Mutations in a nanobody designed against Arabidopsis RRP4

The target was exosome complex component RRP4 homolog (RRP4) from Arabidopsis thaliana: MVMRKLQLPLSQTQKVRFERAIERLQSLSSSANSDASVIVTDSIPVNHDDAFLKGHGTSEVDGELLATVCGVVERVDKLVYVRTLRARYKPEVGDIVVGRVIEVAQKRWRVELNFNQDGVLMLSSMNMPDGIQRRRTSVDELNMRNIFVEHDVVCAEVRNFQHDGSLQLQARSQKYGKLEKGQLLKVDPYLVKRSKHHFHYVESLGIDLIIGCNGFIWVGEHVEVRDPMAIDDQKDEEMISSSSTGKEQSHIPLETRQTICRIGNAIRVLSNLGFTVTLEVIMETVNLSNSKNIDIHDMLGSEFHVVVAENEAERRRTKRKK

The starting nanobody, numbered sequentially rather than by an antibody scheme: QVQLVESGGGLVQAGGSLRLSCAASGFTFSEYGMAWFRRAPGKEREFVAAITWSGDSTFYTDSVKGRFTISRDHAKNTVSLQMNSLRPEDTAVYYCAAQSYWLEDYSEYDYWGQGTRVTVSA

Predicted starting complex, target first:
Amino acid sequence: MVMRKLQLPLSQTQKVRFERAIERLQSLSSSANSDASVIVTDSIPVNHDDAFLKGHGTSEVDGELLATVCGVVERVDKLVYVRTLRARYKPEVGDIVVGRVIEVAQKRWRVELNFNQDGVLMLSSMNMPDGIQRRRTSVDELNMRNIFVEHDVVCAEVRNFQHDGSLQLQARSQKYGKLEKGQLLKVDPYLVKRSKHHFHYVESLGIDLIIGCNGFIWVGEHVEVRDPMAIDDQKDEEMISSSSTGKEQSHIPLETRQTICRIGNAIRVLSNLGFTVTLEVIMETVNLSNSKNIDIHDMLGSEFHVVVAENEAERRRTKRKK
Amino acid sequence: QVQLVESGGGLVQAGGSLRLSCAASGFTFSEYGMAWFRRAPGKEREFVAAITWSGDSTFYTDSVKGRFTISRDHAKNTVSLQMNSLRPEDTAVYYCAAQSYWLEDYSEYDYWGQGTRVTVSA
Repeated sequence: MVMRKLQLPLSQTQKVRFERAIERLQSLSSSANSDASVIVTDSIPVNHDDAFLKGHGTSEVDGELLATVCGVVERVDKLVYVRTLRARYKPEVGDIVVGRVIEVAQKRWRVELNFNQDGVLMLSSMNMPDGIQRRRTSVDELNMRNIFVEHDVVCAEVRNFQHDGSLQLQARSQKYGKLEKGQLLKVDPYLVKRSKHHFHYVESLGIDLIIGCNGFIWVGEHVEVRDPMAIDDQKDEEMISSSSTGKEQSHIPLETRQTICRIGNAIRVLSNLGFTVTLEVIMETVNLSNSKNIDIHDMLGSEFHVVVAENEAERRRTKRKK
Repeated sequence: QVQLVESGGGLVQAGGSLRLSCAASGFTFSEYGMAWFRRAPGKEREFVAAITWSGDSTFYTDSVKGRFTISRDHAKNTVSLQMNSLRPEDTAVYYCAAQSYWLEDYSEYDYWGQGTRVTVSA
């Protein structure tokens, strides 16, 4: 078996520990009645009495069919193959997505979503900043850059597919819109499961976490509920966003920035290892980094990847015994 | 004592290239995102390029995309800006800046260099 290439320098001791953790995960995966998801070296169940055809991302070793890439096992007649971990987002209507604005066009924004084509957010498909439901005017079209510009991160919902196959987005709820003062993490869509809860508030840390169905994940400072009294205080408009000074400042406490970066690095490590990314697993990974006294930038190093793999193997073993 | 020292500026003909460098000292370089800003005569300082503290992501203002490349070297504690296909509009004083724990749309920078002048003649 060819050793999985993580592009990390591993010491001999780290290699042994990592290989042991991967073997444990493989054992747990092959004994589970799992869905089609696999990681490298997972056994892919096949009926050895029947003929089957080995496809992309599979290899036969010692009479077992093994995944050679991370991804989703697909079966077409007798053909068994793995669609890679880097598979593009497969949209469904109603999906919560996170994306980056790549163009301000006439009456619309184009949004990168890791799909074959861009997402399209029509000016008519969002709440105006003033909150008033009204027809969009020529003035609104001229002022679109006051709403979103290139590189802005936005949260939206998949409304429909356009005739040319592009995604029509909508942002008609207060929970959608521009995301600021955080990080955008991009993981393969396979690592995110659709659920009823894609918006998370981690109250103890003051952090919002948005897990997009497209594998784009936002981690940022919690956005406070808008104070109605602050809206009415227009005499010093820049000051209504702060209760502290007479000067508008857009700064984030160092502790909060560190927390955002630590959560972001936890997501990066989980993505590198090919693990499903959920709030529970993210927070456990963050807690693990703190308990091991690992600095934020060291989280991307070889030792922490090994520690996370070991922890996930133990976590799955414990869950099976329930 | 924190220092950011830019170098590599100078006079160049339109279409030419320059490489700016910024040497950082006095802080843990690997914990900071790095950026280049520029100020043209009579104008406000504007963002040019940024690189995250890990080096995983880079960002550019639209007018320099495809022409400028930001990079960092953790071993030498330097950030560089490779500027190709220079235009007279690129004439400015270029500043190196550092921000702890880079965040999207967070524009406050903790440390600034003194700047290096770039002049692009027609």

All structures, and every gain, loss or lack of change in binding, were computed rather than measured.

Introduced into the starting nanobody, Phe27Arg in CDR1 and Glu104Tyr in CDR3 produced no net change in predicted binding. Neither the original nor this first design could be placed reliably on RRP4, so there were no contacts to compare. The starting sequence remained the running best.

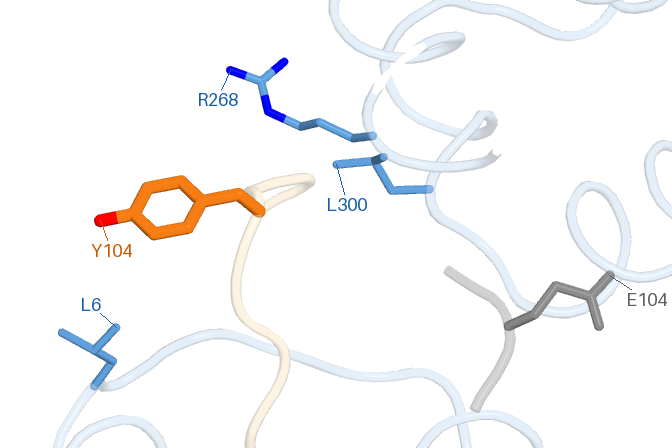
Glu104Tyr near target Leu6, Arg268 and Leu300, with the old binder laid onto the new pose, the old side chain gray, the new one orange and target residues blue. Each close-up shows one of several predicted models, with close polar atoms joined by dashes; the text counts only contacts that most of the models share.

Applied to the running best, Phe27Arg and Glu31Tyr in CDR1, with Ser100Pro in CDR3, were computed to be binding-neutral. This second design made CDR1 more positive and constrained the CDR3 backbone, but it also lacked a convincing position on the target and was dropped.

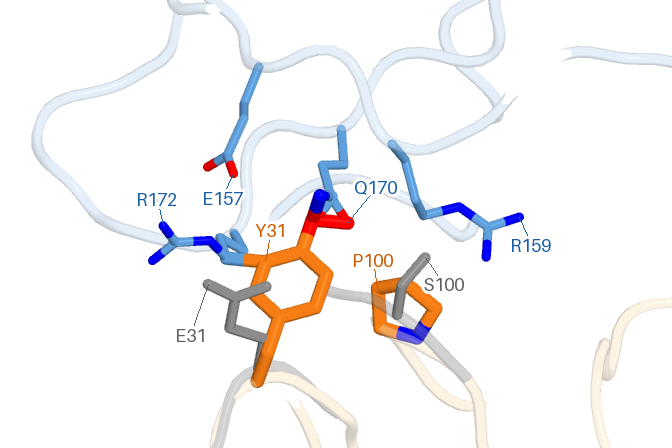
Glu31Tyr and Ser100Pro with target Glu157, Arg159, Gln170 and Arg172, the old binder superposed on the new pose.

Glu104Trp and Glu108Gln on the binder left predicted binding flat against the running best. Replacing these CDR3 acids with a large aromatic and a neutral amide still gave no dependable complex, and neither mutation was kept.

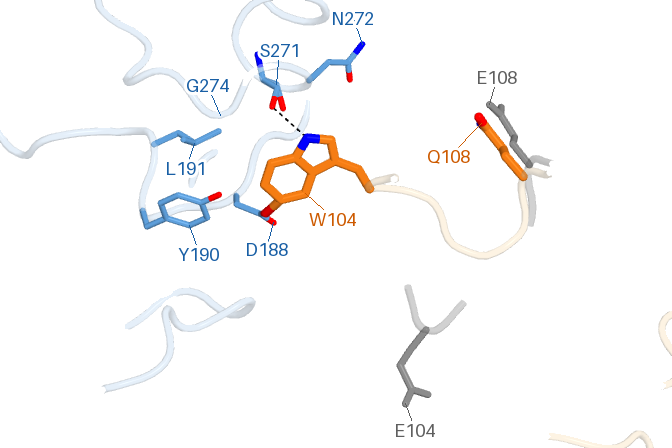
Glu104Trp and Glu108Gln near target Asp188, Tyr190, Leu191 and Asn272, the old binder overlaid on the new pose.

Asp56Asn in CDR2 and Glu104Asp in CDR3 made modelled binding no different. Both were conservative, one removing a charge and the other shortening an acidic side chain. The binder's placement stayed uncertain, and the starting sequence stood.

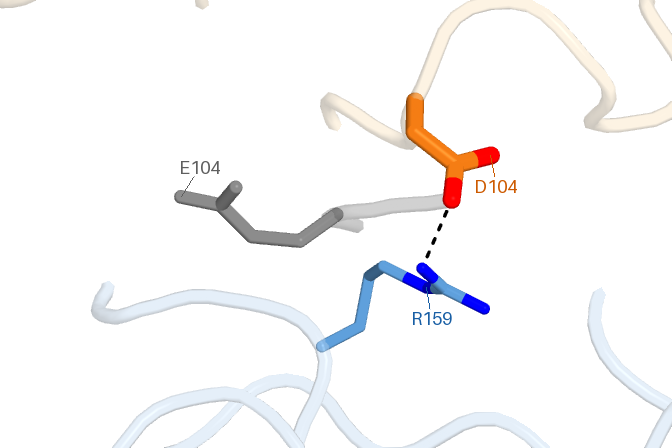
Glu104Asp with target Arg159, the old binder superposed on the new pose.

Given Phe27Arg and Glu31Tyr alone, the model expected greatly improved binding, and this fifth design became the running best. The nanobody now had a defined site, where its Arg27 formed a salt bridge with target Asp295 and its Tyr31 lay against target His297. A positive charge and an aromatic ring plausibly suited that pairing of acid and histidine, although their separate contributions were not resolved. The second design had differed from this one only by Ser100Pro, so the proline had evidently cancelled the benefit.

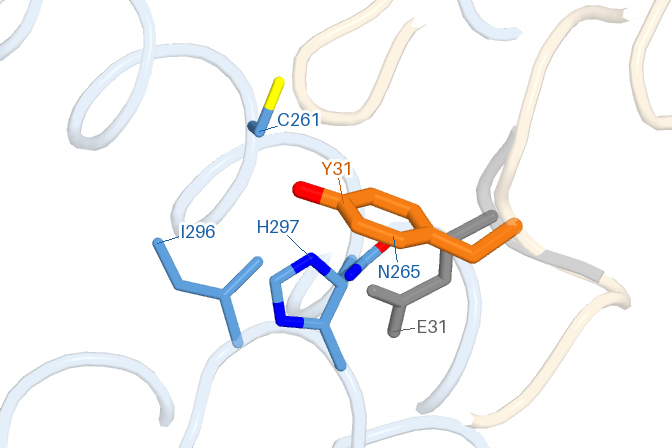
Glu31Tyr with target Cys261, Asn265, Ile296 and His297, the old binder overlaid on the new pose.

Predicted binding, given Ser57Glu in CDR2 and Ser100Pro in CDR3, dropped sharply. Binder Ser57 had made no lasting contact and Ser100 had only grazed target His297, yet the mutant no longer docked convincingly and was discarded. Glu57 may have contributed, but the earlier comparison pointed to Pro100. Proline restricts the backbone and removes its amide hydrogen, which could have disturbed the shape of the whole loop.

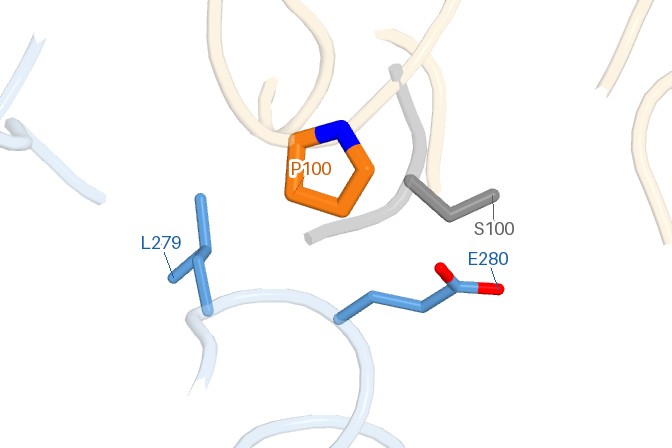
Ser100Pro with target Leu279 and Glu280, the old binder superposed on the new pose.

Introduced into the running best, Ser54Glu in CDR2 produced a gain in predicted binding and was carried forward. The serine had not engaged the target consistently, whereas the longer glutamate rested against target Arg268. Extra reach and complementary charge probably helped, although no salt bridge was seen. The gain came despite the loss of a hydrogen bond from binder Glu104 to the backbone of target Leu184.

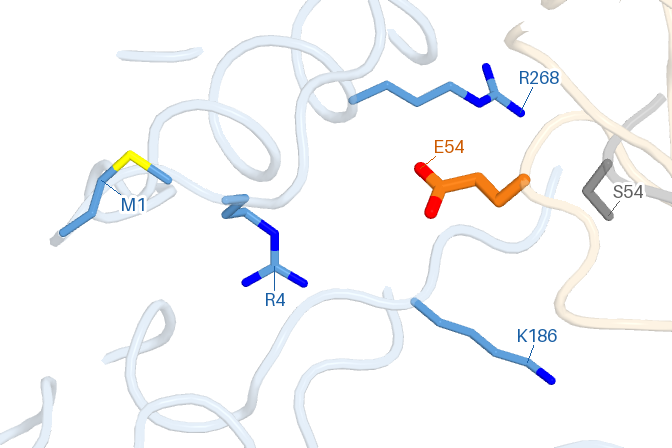
Ser54Glu with target Met1, Arg4, Lys186 and Arg268.

Applied to the running best, the reversions Arg27Phe and Glu54Ser, together with Glu104Phe, strongly disfavored binding in the model. No reliable complex remained, and the design was dropped. Arg27 had paired with target Asp295, and Glu54 had touched target Arg268. Glu104 had made a salt bridge with target Arg100 and a main-chain hydrogen bond with target Gly182, while nestling among Val153, Gly182, Gln183, Leu184 and Trp218. Removing charge pairs from both CDR1 and CDR3 may have been too much, but no single mutation could be blamed.

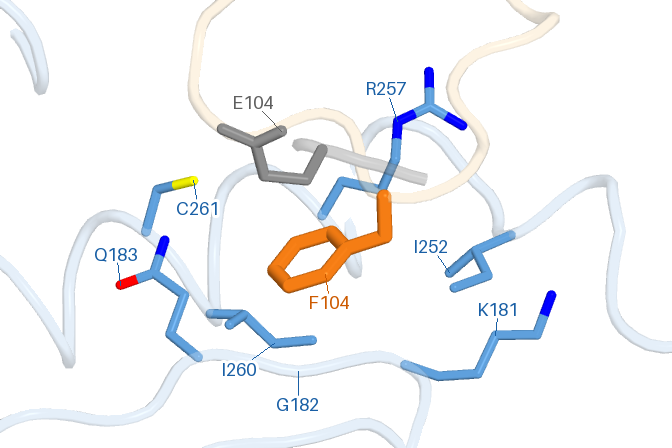
Glu104Phe near target Lys181, Gly182, Gln183, Arg257 and Ile260, the old binder overlaid on the new pose.

Glu54Ser, Phe59Tyr and Glu104Phe on the binder brought predicted binding down against the running best, which stayed in place. In CDR2, Ser54 only brushed target Arg268, Tyr59 kept the contact with target His151 and added Arg100, and Trp53 reached target Asn265. Phe104 sat against target His151, Asp152, Val153 and Trp218 and made main-chain hydrogen bonds with Lys181 and Gly182, but it could not replace the salt bridge to Arg100. The backbone of binder Ser100 also lost its hydrogen bond to target His297. The missing salt bridge was a plausible cause, though not an isolated one. Unlike the preceding design, this one held a defined position, which might have reflected Arg27, Tyr59 or both.

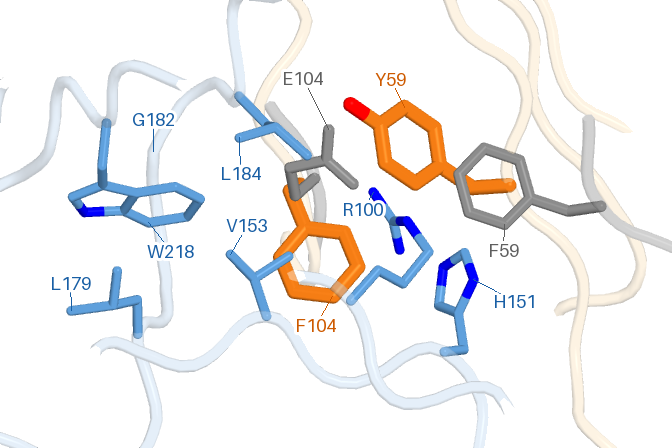
Glu104Phe and Phe59Tyr among target Arg100, His151, Val153, Gly182 and Trp218.

Modelled binding, given Glu54Ser and the CDR3 mutation Ser107Pro, rose, making this the running best. Ser54 gave up the contact with target Arg268, while Pro107 lightly touched target Ser250 where serine had made no stable contact. Those contacts hardly explained the gain. However, this design differed from the fifth only by Pro107 and had overtaken its successor, so the credit went to the proline. It may have steadied CDR3 in a shape that fitted the target.

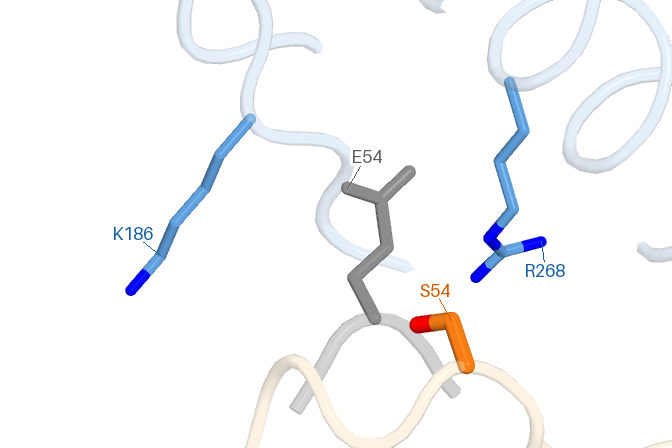
Glu54Ser with target Lys186 and Arg268.

Given Trp53Asp in CDR2 and the reversion Pro107Ser, the model expected diminished binding, and neither was kept. Trp53 had lain across target Arg268 and Leu300, and aspartate traded that broad surface for a salt bridge with Arg268. Ser107 lost the light touch on target Ser250. Elsewhere, binder Thr28 met target His297, binder Asp56 paired with target Lys186, and binder Glu104 gained a main-chain hydrogen bond with target Lys181. Against that, binder Arg27 lost a salt bridge it had been making with target Asp298, and binder Tyr31 and Trp102 lost their packing against target His297 and Gln183, respectively. The new charge pairs apparently did not make up for losing the tryptophan and proline together.

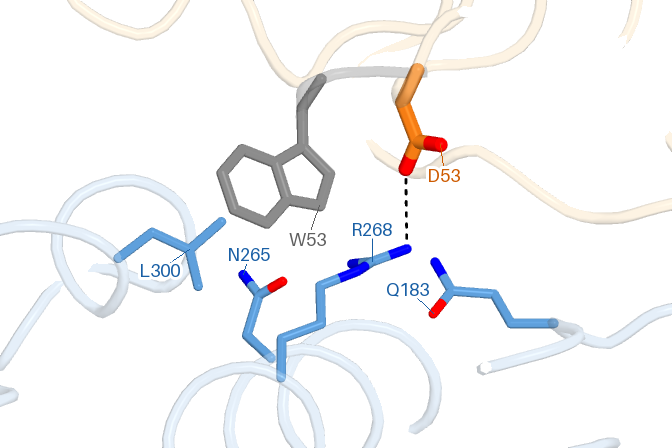
Trp53Asp with target Gln183, Asn265, Arg268 and Leu300.

Predicted binding, given Trp102Phe and Pro107Ser in CDR3, fell, leaving the running best unchanged. Phe102 retained the backbone hydrogen bond to target Gln183, but its smaller ring no longer lay against that residue, and Ser107 again lost touch with target Ser250. Binder Glu104 gained packing and a hydrogen bond at target Leu184, while binder Asp105 bonded to the backbone of target Lys181 and moved away from the like charge of Asp152. These seemingly helpful shifts were not enough. Since removing Pro107 could itself have explained the decline, the cost of the smaller ring remained uncertain.

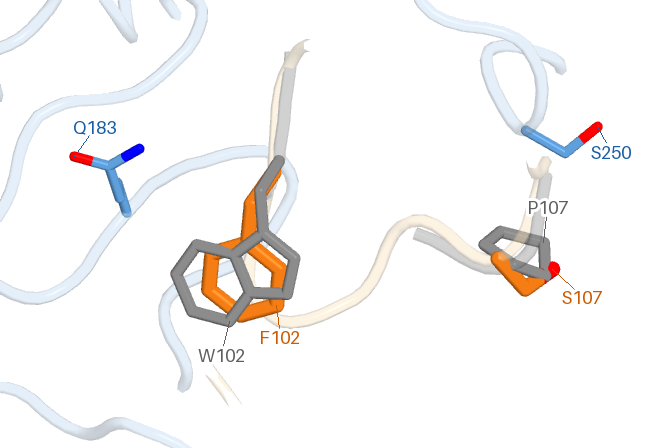
Trp102Phe and Pro107Ser with target Gln183 and Ser250.

Introduced into the running best, Thr52Asp in CDR2, with Ser100Glu and Tyr111Ser in CDR3, produced a slight gain in predicted binding, and all were carried forward. Positions 52 and 111 had no persistent target contact before or after. Ser100 had hydrogen-bonded to target His297 through its backbone, whereas Glu100 both bonded to the histidine and packed against it. Binder Leu103 gained packing and Glu104 a main-chain hydrogen bond with target Lys181, although Glu104 lost contact with target Gln183. Fuller engagement of His297 was the most direct explanation, but Glu100 was never tested alone.

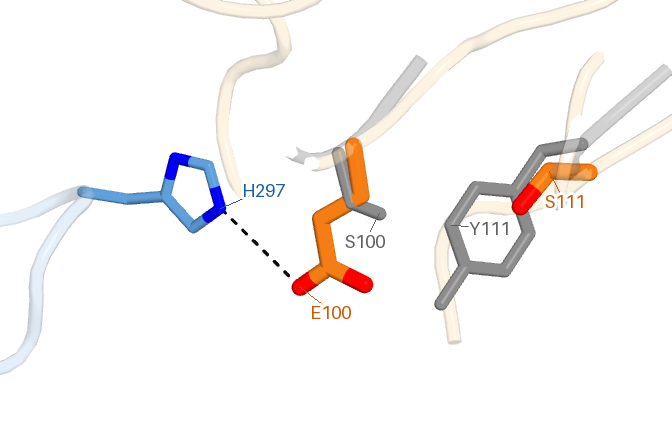
Ser100Glu and Tyr111Ser with target His297.

Applied to the running best, Tyr101Asn, Leu103Ser and Tyr106Gln in CDR3 were predicted to disfavor binding heavily. Tyr101 had lain among target Leu254, Arg257, Gln258, Cys261, Ile296 and His297, all in helices, and hydrogen-bonded to Gln258. Leu103 had fitted against target Lys181, Gly182, Arg257 and Ile260. Tyr106 had rested on target Ile252 and Arg257, with hydrogen bonds to His251, Arg257 and the Ile252 backbone. With smaller polar residues there, the nanobody had no credible placement, probably because so much packing surface had gone at once. The mutations were rejected.

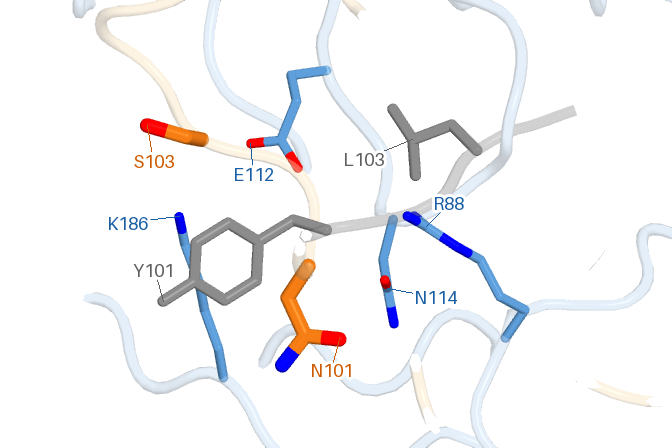
Tyr101Asn and Leu103Ser with target Arg88, Glu112, Asn114 and Lys186, the old binder superposed on the new pose.

The best design overall was the thirteenth, carrying Phe27Arg, Glu31Tyr, Thr52Asp, Ser100Glu, Ser107Pro and Tyr111Ser. Its predicted binding was far better than that of the start, and its interface was modelled with moderate confidence.

Its sequence: QVQLVESGGGLVQAGGSLRLSCAASGRTFSYYGMAWFRRAPGKEREFVAAIDWSGDSTFYTDSVKGRFTISRDHAKNTVSLQMNSLRPEDTAVYYCAAQEYWLEDYPEYDSWGQGTRVTVSA

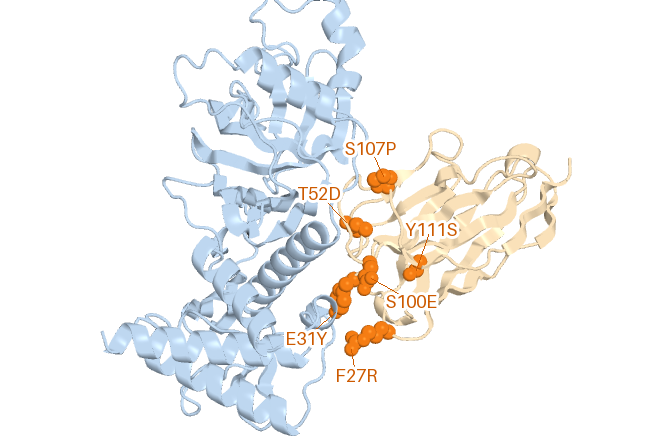
The whole final complex, with the target pale blue, the binder pale orange and the side chains that differ from the start as orange spheres.

Taken together, the predictions favored an interface carried by CDR3. Large aromatic or aliphatic side chains at binder positions 101, 103 and 106 covered the surface around target Arg257, with the tyrosines also supplying hydrogen bonds. Glutamate at 104 suited target Arg100, tryptophan at 102 suited target Gln183 and, more tentatively, glutamate at 100 suited target His297. Proline at 107 helped despite making little contact. In CDR2, aromatic rings at 53 and 59 met target Arg268 and His151. In CDR1, Arg27 and Tyr31 were favored as a pair, although in the best design Arg27 showed no clear contact, Tyr31 lay on target Leu300, and binder Tyr32 lay against target His297.

The predictions argued against proline at binder position 100 and against making 101, 103 and 106 smaller and polar together. Phenylalanine at 104 and replacement of Trp53 or Trp102 also appeared only in designs predicted to bind less well, though always alongside other mutations. Binder Asp105 remained close to the like charges of target Asp152 and Glu180, a possible liability that no design tested.